# Fitting a helical minibinder to a UPF0102 protein

A protein surface that mixes alanines with long charged side chains poses a double problem. A binder must come close enough to bury the small methyl groups, while leaving each nearby charge either in water or with a partner. The site considered here, a helix and its neighbouring loops on the UPF0102 protein AUK03_16110 from Chloroflexota, is such a surface.

Target sequence: MTAGQGKQRKALGQLGEDYAAGYLIRQGYTVLTRNWRTRAGELDIVARDGAWLVFVEVRARRRGRANQAPTLGRPEDSVTPAKQARLVAMAEAYLFEHPWDGPWRIDVVALELRPNGAVARLNHLKDAVEGRS

Starting minibinder, 80 residues: MSEAERVRRRIARLLRRYLAADEEERRRLARELARAMARLPRDSADKLPVDVLAMMIDKADASPSRWPILERAVGRFLAR

Backbone model:
């Protein structure tokens, strides 16, 4: 997809990330970076919540249609042990390059979007993954 | 035992030796780790965590200040 088309037709994940970043700013967070990438993977949002460094995983889903079985799990269904290990690894990659002596955690922001793109539901799961122990 | 499990066990043994080694031995073990880590199947749940460890090890000689982060990351991997 060309840059112009990608800009005009954001993927579900990018749209969800934009909403999540706006939500975090309204909650008083300072967004430090988005889409932090390495050869091994990426982090969606890195932010500060007061003294905390916070790594935010964004999960965006569309609501199912009336004639389809619900295919979307609930936000709390979305973080398997394997996914948790991957999020911890990426947080550690970030800390390796940006040392931080204070507390840190991993949050999940789960979004359900209506067909028109509006947010139907947002759930912010703080400290959703054990990162420091 | 699967190939993935054999490769993971070798990685774990090399990582334990790597944490205990002096600088010369660490450089040798880092090369052995790179080879062992490259053998991990791409669909393994450990692939991304192992790739992150490989990147940290590749950069670790540059700065002792990064050692505590690497040591904790290795510890978490070994505990799983």
């Amino acid at each position: 997809m060309t840059a112009g088309q990608g800009k005009q037709r954001k993927a579900l994940g990018q749209l969800g990330e934009d909403y999540a970043a706006g939500y975090l700013i309204r909650q008083g967070y300072t967004v430090l970076t988005r889409n932090w990438r390495t050869r091994a993977g990426e982090l969606d949002i890195v932010a500060r919540d007061g003294a905390w460094l916070v790594f935010v995983e964004v999960r965006a889903r569309r609501r199912g249609r009336a004639n389809q079985a619900p295919t979307l799990g609930r936000p709390e269904d979305s973080v398997t042990p394997a996914k948790q290990a991957r999020l911890v690894a990426m947080a550690e990659a970030y800390l390796f390059e940006h040392p931080w002596d204070g507390p840190w955690r991993i949050d999940v922001v789960a979004l359900e979007l209506r067909p028109n793109g509006a947010v139907a539901r947002l759930n912010h799961l703080k400290d959703a993954v054990e990162g420091r122990s | 035992m699967s190939e993935a499990e054999r490769v993971r066990r070798r990685i774990a043994r090399l990582l334990r030796r790597y944490l205990a080694a002096d600088e010369e031995e660490r450089r040798r073990l880092a090369r052995e780790l790179a080879r062992a880590m490259a053998r991990l199947p791409r669909d393994s749940a450990d692939k991304l965590p192992v790739d992150v460890l490989a990147m940290m090890i590749d950069k670790a000689d540059a700065s002792p200040s990064r050692w505590p982060i690497l040591e904790r990351a290795v510890g978490r991997f070994l505990a799983r």

All structures and binding outcomes here are computed, and none has been checked by experiment.

In the starting model, binder helix 3 lays L48, V52, M55 and M56 across the target helix and the target's T38 to A40 segment. Binder helix 4 adds R66 and I69 against target F96, and R76 against target E92. Each candidate is compared with the parent sequence, meaning the best design so far.

## Helix 3 and the target's R39 loop

The first candidate, M55H with M56R, is predicted to bind far more loosely than the parent sequence. Binder M55 originally covers target T38, R39 and A40, while M56 lies against target E92 and F96. The candidate cannot be placed reliably on the target. Polar groups probably suit these nonpolar contacts poorly, although the two changes cannot be judged separately.

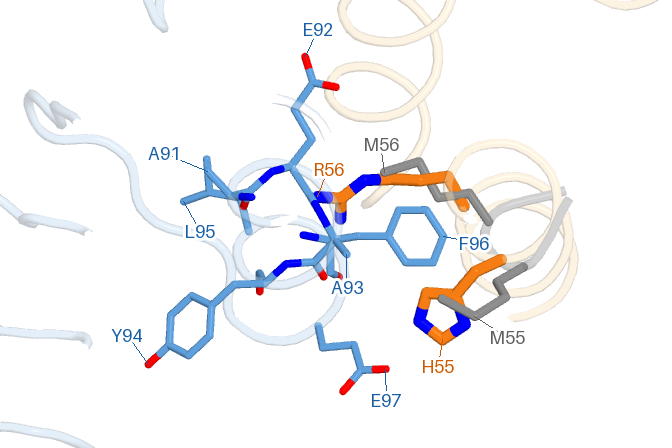
M56R and M55H are laid onto the parent's pose near target E92, A93 and F96, with old side chains gray, new ones orange and target residues blue. These views use one predicted model apiece and draw its polar contacts as dashes; the text counts only contacts that most of the models share.

With D58E, the binder is a stronger predicted hit than its parent. Binder D58 has no consistent partner, whereas E58 forms a salt bridge with target R39. The extra methylene group apparently brings the same negative charge within reach. D58E is carried forward.

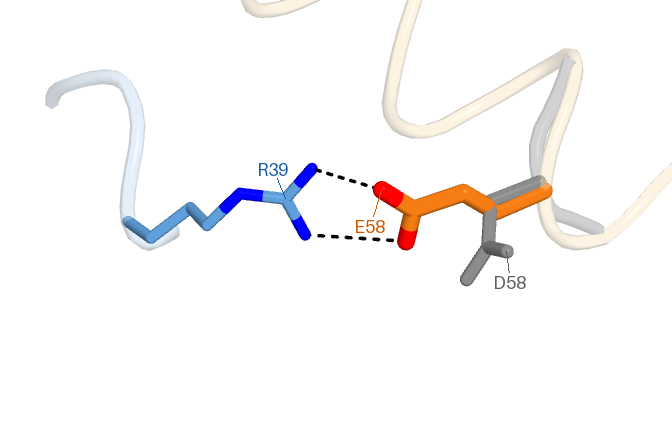
D58E is shown with target R39.

When M55S is present, the binder's hold is expected to loosen greatly. In the parent, M55 rests on target T38 and R39; with serine, no dependable binding arrangement emerges. This single change suggests that the position needs methionine's nonpolar length.

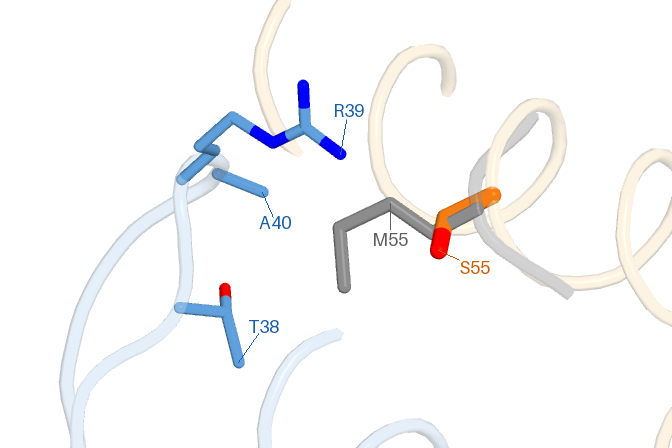
M55S is shown with target T38, R39 and A40.

Combining M55W and E58Q gives a far looser predicted complex. The parent's M55 contacts and its salt bridge from E58 to target R39 give way to an uncertain placement. The indole may be too bulky, and glutamine lacks the charge, so either could be responsible.

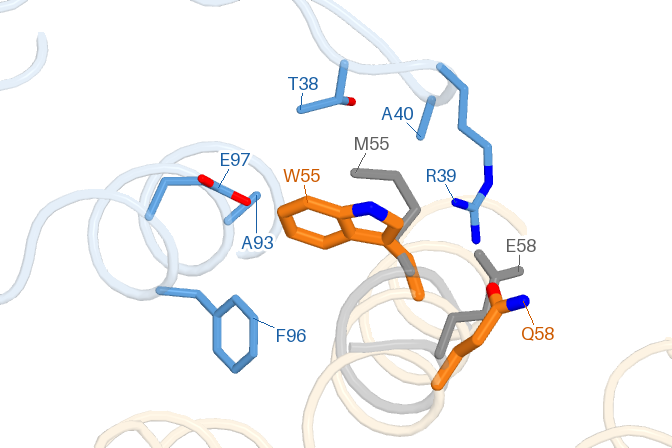
M55W and E58Q are shown near target T38, R39, A40 and F96.

## Along the target helix

The candidate with L48W is a weaker predicted hit than the parent sequence. Binder L48 sits among target A40, R86 and M90, whereas tryptophan meets target R86 and A89. Binder D51, S63 and I69 gain contacts, but P49, V52 and K59 lose theirs with target A89, A93 and F96, respectively. The large ring seems to shift how helix 3 is seated.

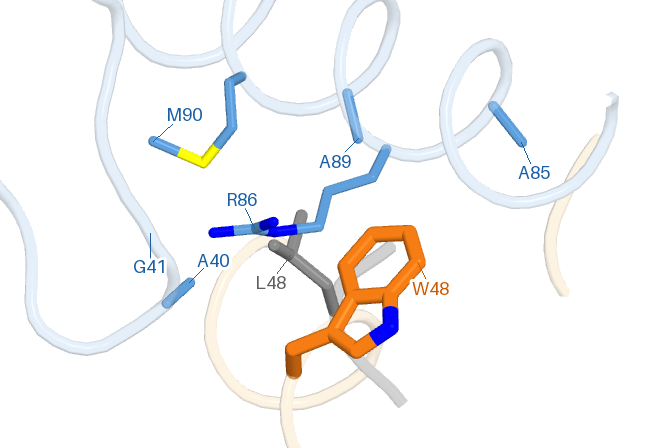
L48W is shown with target A40, R86, A89 and M90.

With M56Q and R76K in place, the modelled hold loosens greatly, and no credible complex results. In the parent, R76 lies against target V88 and R132, pairs with target E92, and hydrogen bonds to the target backbone at G131, R132 and S133. Lysine keeps the charge but probably cannot reproduce this network. Glutamine meanwhile puts a polar amide where M56 meets target E92 and F96, so the cause remains open.

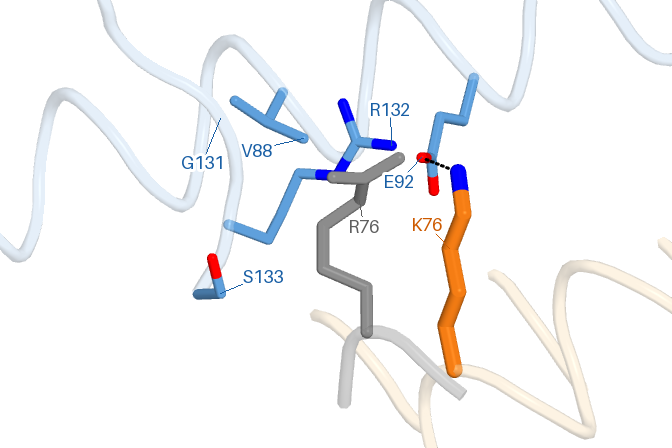
R76K is shown with target V88, E92 and G131 to S133.

A45P together with S63R is predicted to bind more tightly than the parent. Binder A45 grazes target A82, and proline adds only a light touch on target R86. Binder S63 has no lasting contact, but R63 forms a salt bridge with target E97. That pairing is a plausible explanation, though proline may also help by stiffening its loop. Both changes enter the parent sequence.

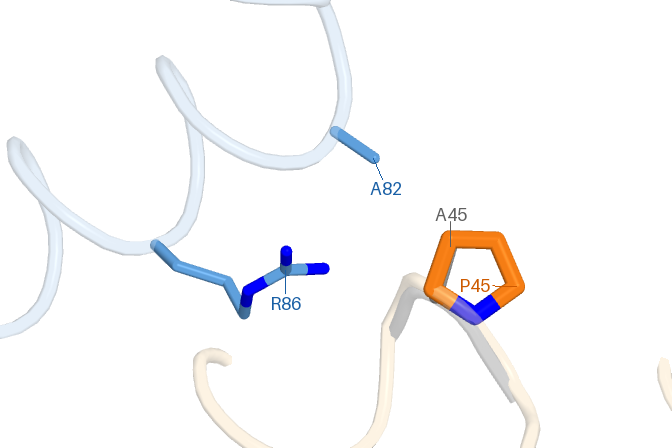
A45P is shown with target A82 and R86.

The binder carrying V52F and R66M is a far weaker predicted hit, with no trustworthy bound structure. The parent's V52 fits against target A89 and A93, where a phenyl ring may prevent close approach. Its R66 contacts target F96 and P99 and donates a hydrogen bond to the F96 backbone, which a methionine side chain cannot do. Either change could explain the loss.

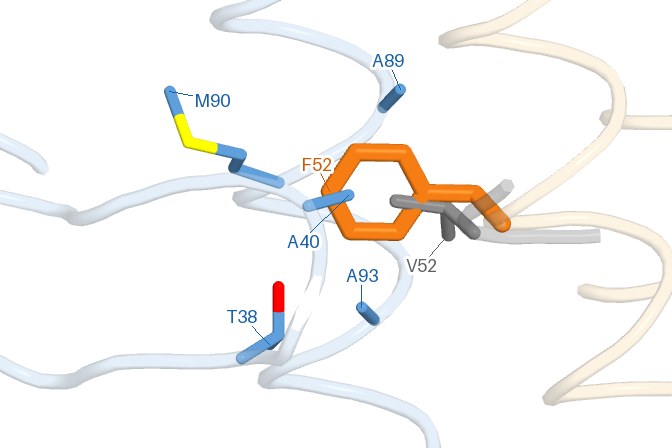
V52F is shown with target A89, M90 and A93.

Once K59E and A73R are introduced, the hold is expected to slacken sharply, and the binder's position becomes uncertain. Binder K59 leans on target F96 and pairs with target E97, so reversing its charge probably creates repulsion. Binder A73 only brushes target E92; arginine could pair with that residue or crowd it, and this candidate cannot show which.

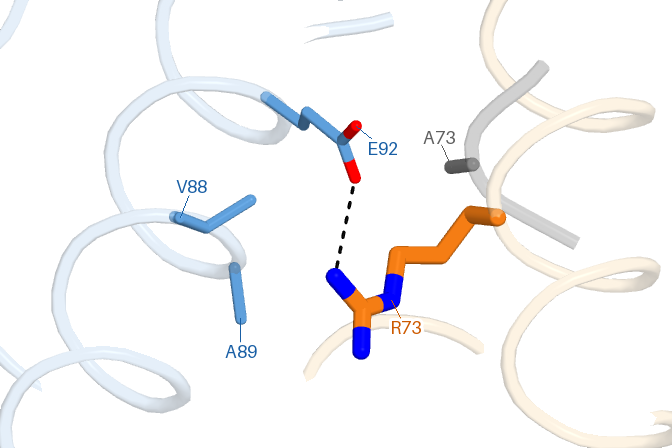
A73R is shown with target V88, A89 and E92.

## The niche between target A40, R86 and M90

L48W, now made in the parent containing P45 and R63, is predicted to loosen binding. Tryptophan gives up leucine's contacts with target A40 and M90 and lies along target A85, R86 and A89. Despite gains at binder M56, R63 and I69, binder P49 loses target A85 and A89, and V52 loses target A93. The recurring pattern suggests that the ring does not fit this niche.

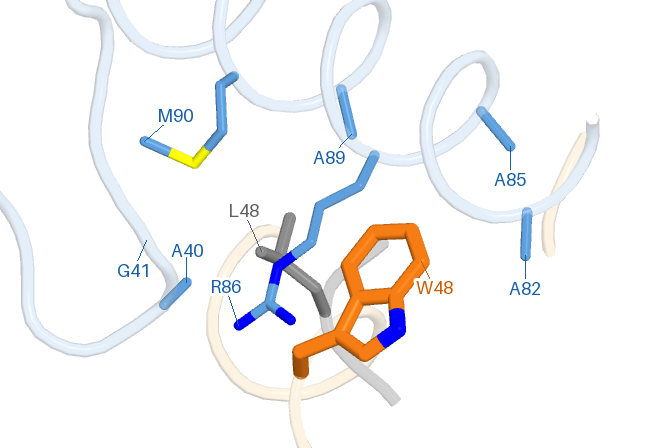
L48W is shown with target A40, A85, R86, A89 and M90.

The candidate with R10E and L48T is a stronger predicted hit. Threonine retains leucine's contacts with target A40, R86 and M90 and adds a hydrogen bond to the A40 backbone. Binder position 10, in helix 1, makes no regular target contact before or after. The contacts point toward threonine, but an effect of the charge reversal cannot be excluded. Both changes are kept.

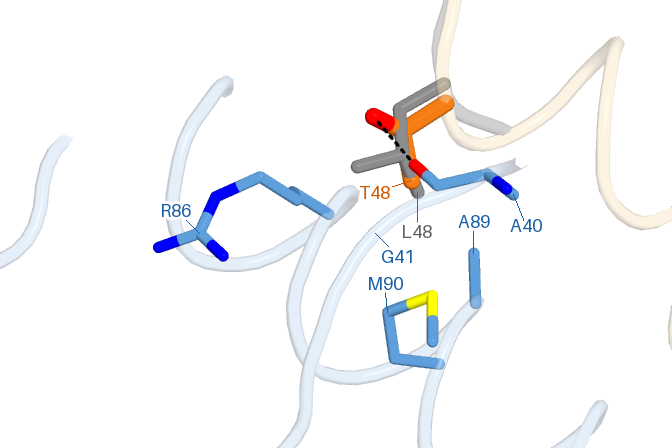
L48T is shown with target A40, G41, R86 and M90.

## Target F96 and the binder's C terminus

When R66Y and R80F are present, the computed hold loosens greatly. Binder Y66 still touches target F96 and P99, but arginine's backbone hydrogen bond disappears, as does the salt bridge from binder R63 to target E97. Binder F80 meets target A85 just as R80 does. The lost polar interactions are the likeliest cause.

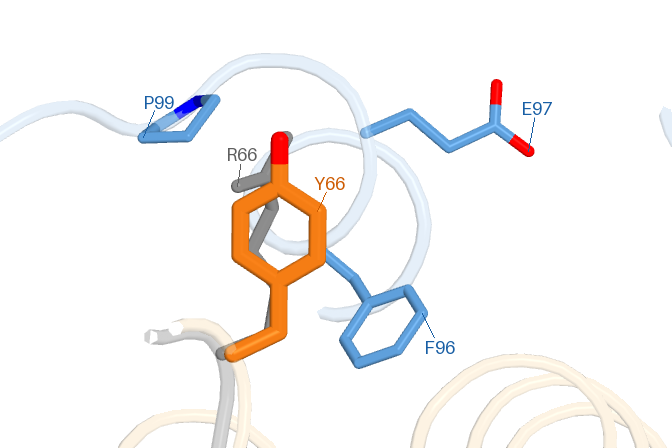
R66Y is shown with target F96, E97 and P99.

M56F paired with R72I is predicted to bind more loosely than the parent sequence. Binder F56 keeps methionine's contacts with target E92 and F96 and adds target A93. Binder position 72 stays marginal, skimming target E92 and S133 instead of E92 and R132. These contacts do not explain the decline.

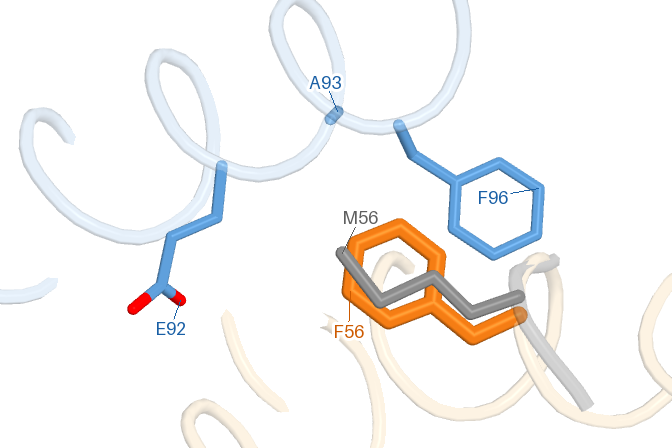
M56F is shown with target E92, A93 and F96.

With R80Y, the binder is predicted to be a comparable hit, and the parent stays unchanged. Arginine and tyrosine both rest against target A85, so this contact apparently needs no charge. Tolerance of a ring here also hints that R66Y is the costlier partner of R80F in the earlier candidate.

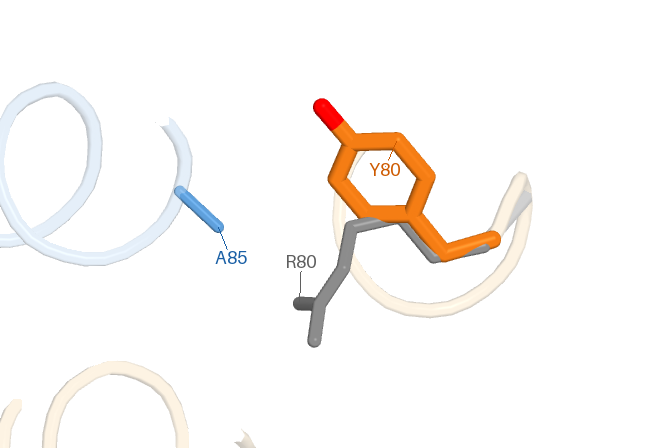
R80Y is shown with target A85.

## Helix 3 against the target's alanines

Given T48F and S63R, the hold is expected to weaken greatly. Binder F48 keeps threonine's neighbours and adds target A89, but loses the hydrogen bond to target A40. Binder S63 touches target F96 in place of the salt bridge to target E97. Although binder M56 gains target A93, binder P49, V52 and R76 lose target A89, A93 and V88, respectively. Both ring bulk, as with L48W, and the missing polar bonds may contribute.

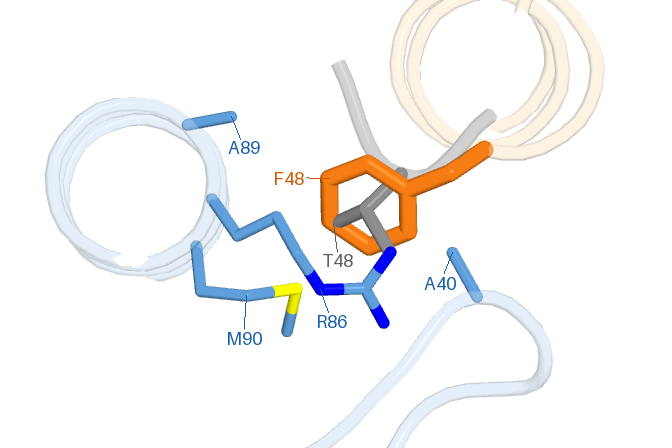
T48F is shown with target A40, R86, A89 and M90.

V52K is predicted to bind far more loosely than the parent sequence. Valine nestles against target A89 and A93, whereas the lysine candidate has no well-defined placement. A long, charged side chain probably finds neither room nor a partner between these methyl groups.

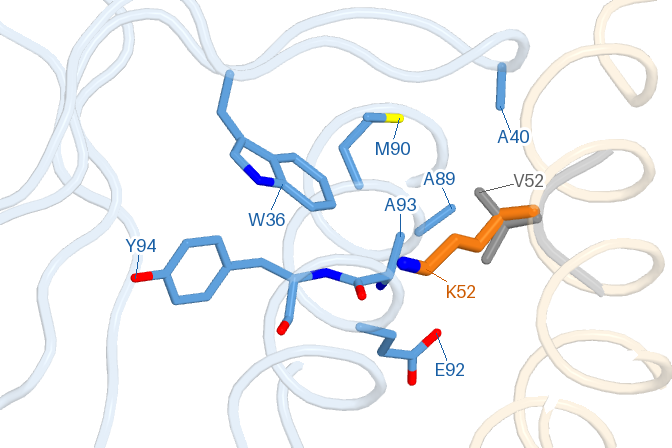
V52K is laid onto the parent's pose near target A89, M90, E92 and A93.

## The assembled interface

The best design carries R10E, A45P, L48T, D58E and S63R. It is predicted to bind far better than the starting sequence, and its interface is modelled with confidence.

Final sequence: MSEAERVRREIARLLRRYLAADEEERRRLARELARAMARLPRDSPDKTPVDVLAMMIEKADARPSRWPILERAVGRFLAR

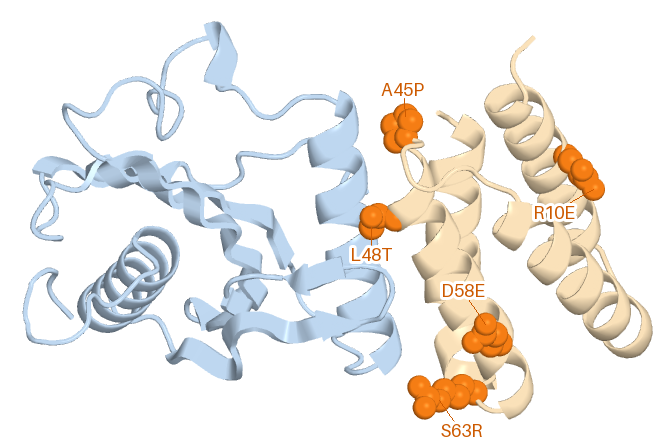
The whole final complex is shown with the target pale blue, the binder pale orange and side chains that differ from the start as orange spheres.

The predictions favor a closely fitted nonpolar centre, with binder V52 against target A89 and A93, M55 over target T38 and R39, and M56 against target E92 and F96. At binder position 48 they favor a compact side chain, such as a threonine that hydrogen bonds to the backbone of target A40.

Around this centre they favor long, charged side chains: binder E58 for target R39, K59 and R63 for target E97, and R76 for target E92. Binder R66 and R76 also hydrogen bond to the target backbone. Support for several of these choices comes only from paired changes.

Binder position 80 tolerates tyrosine. The changes to avoid are aromatic rings at binder position 48, bulk or charge at 52, departures from methionine at 55 and 56, and any that remove the surrounding salt bridges or backbone hydrogen bonds.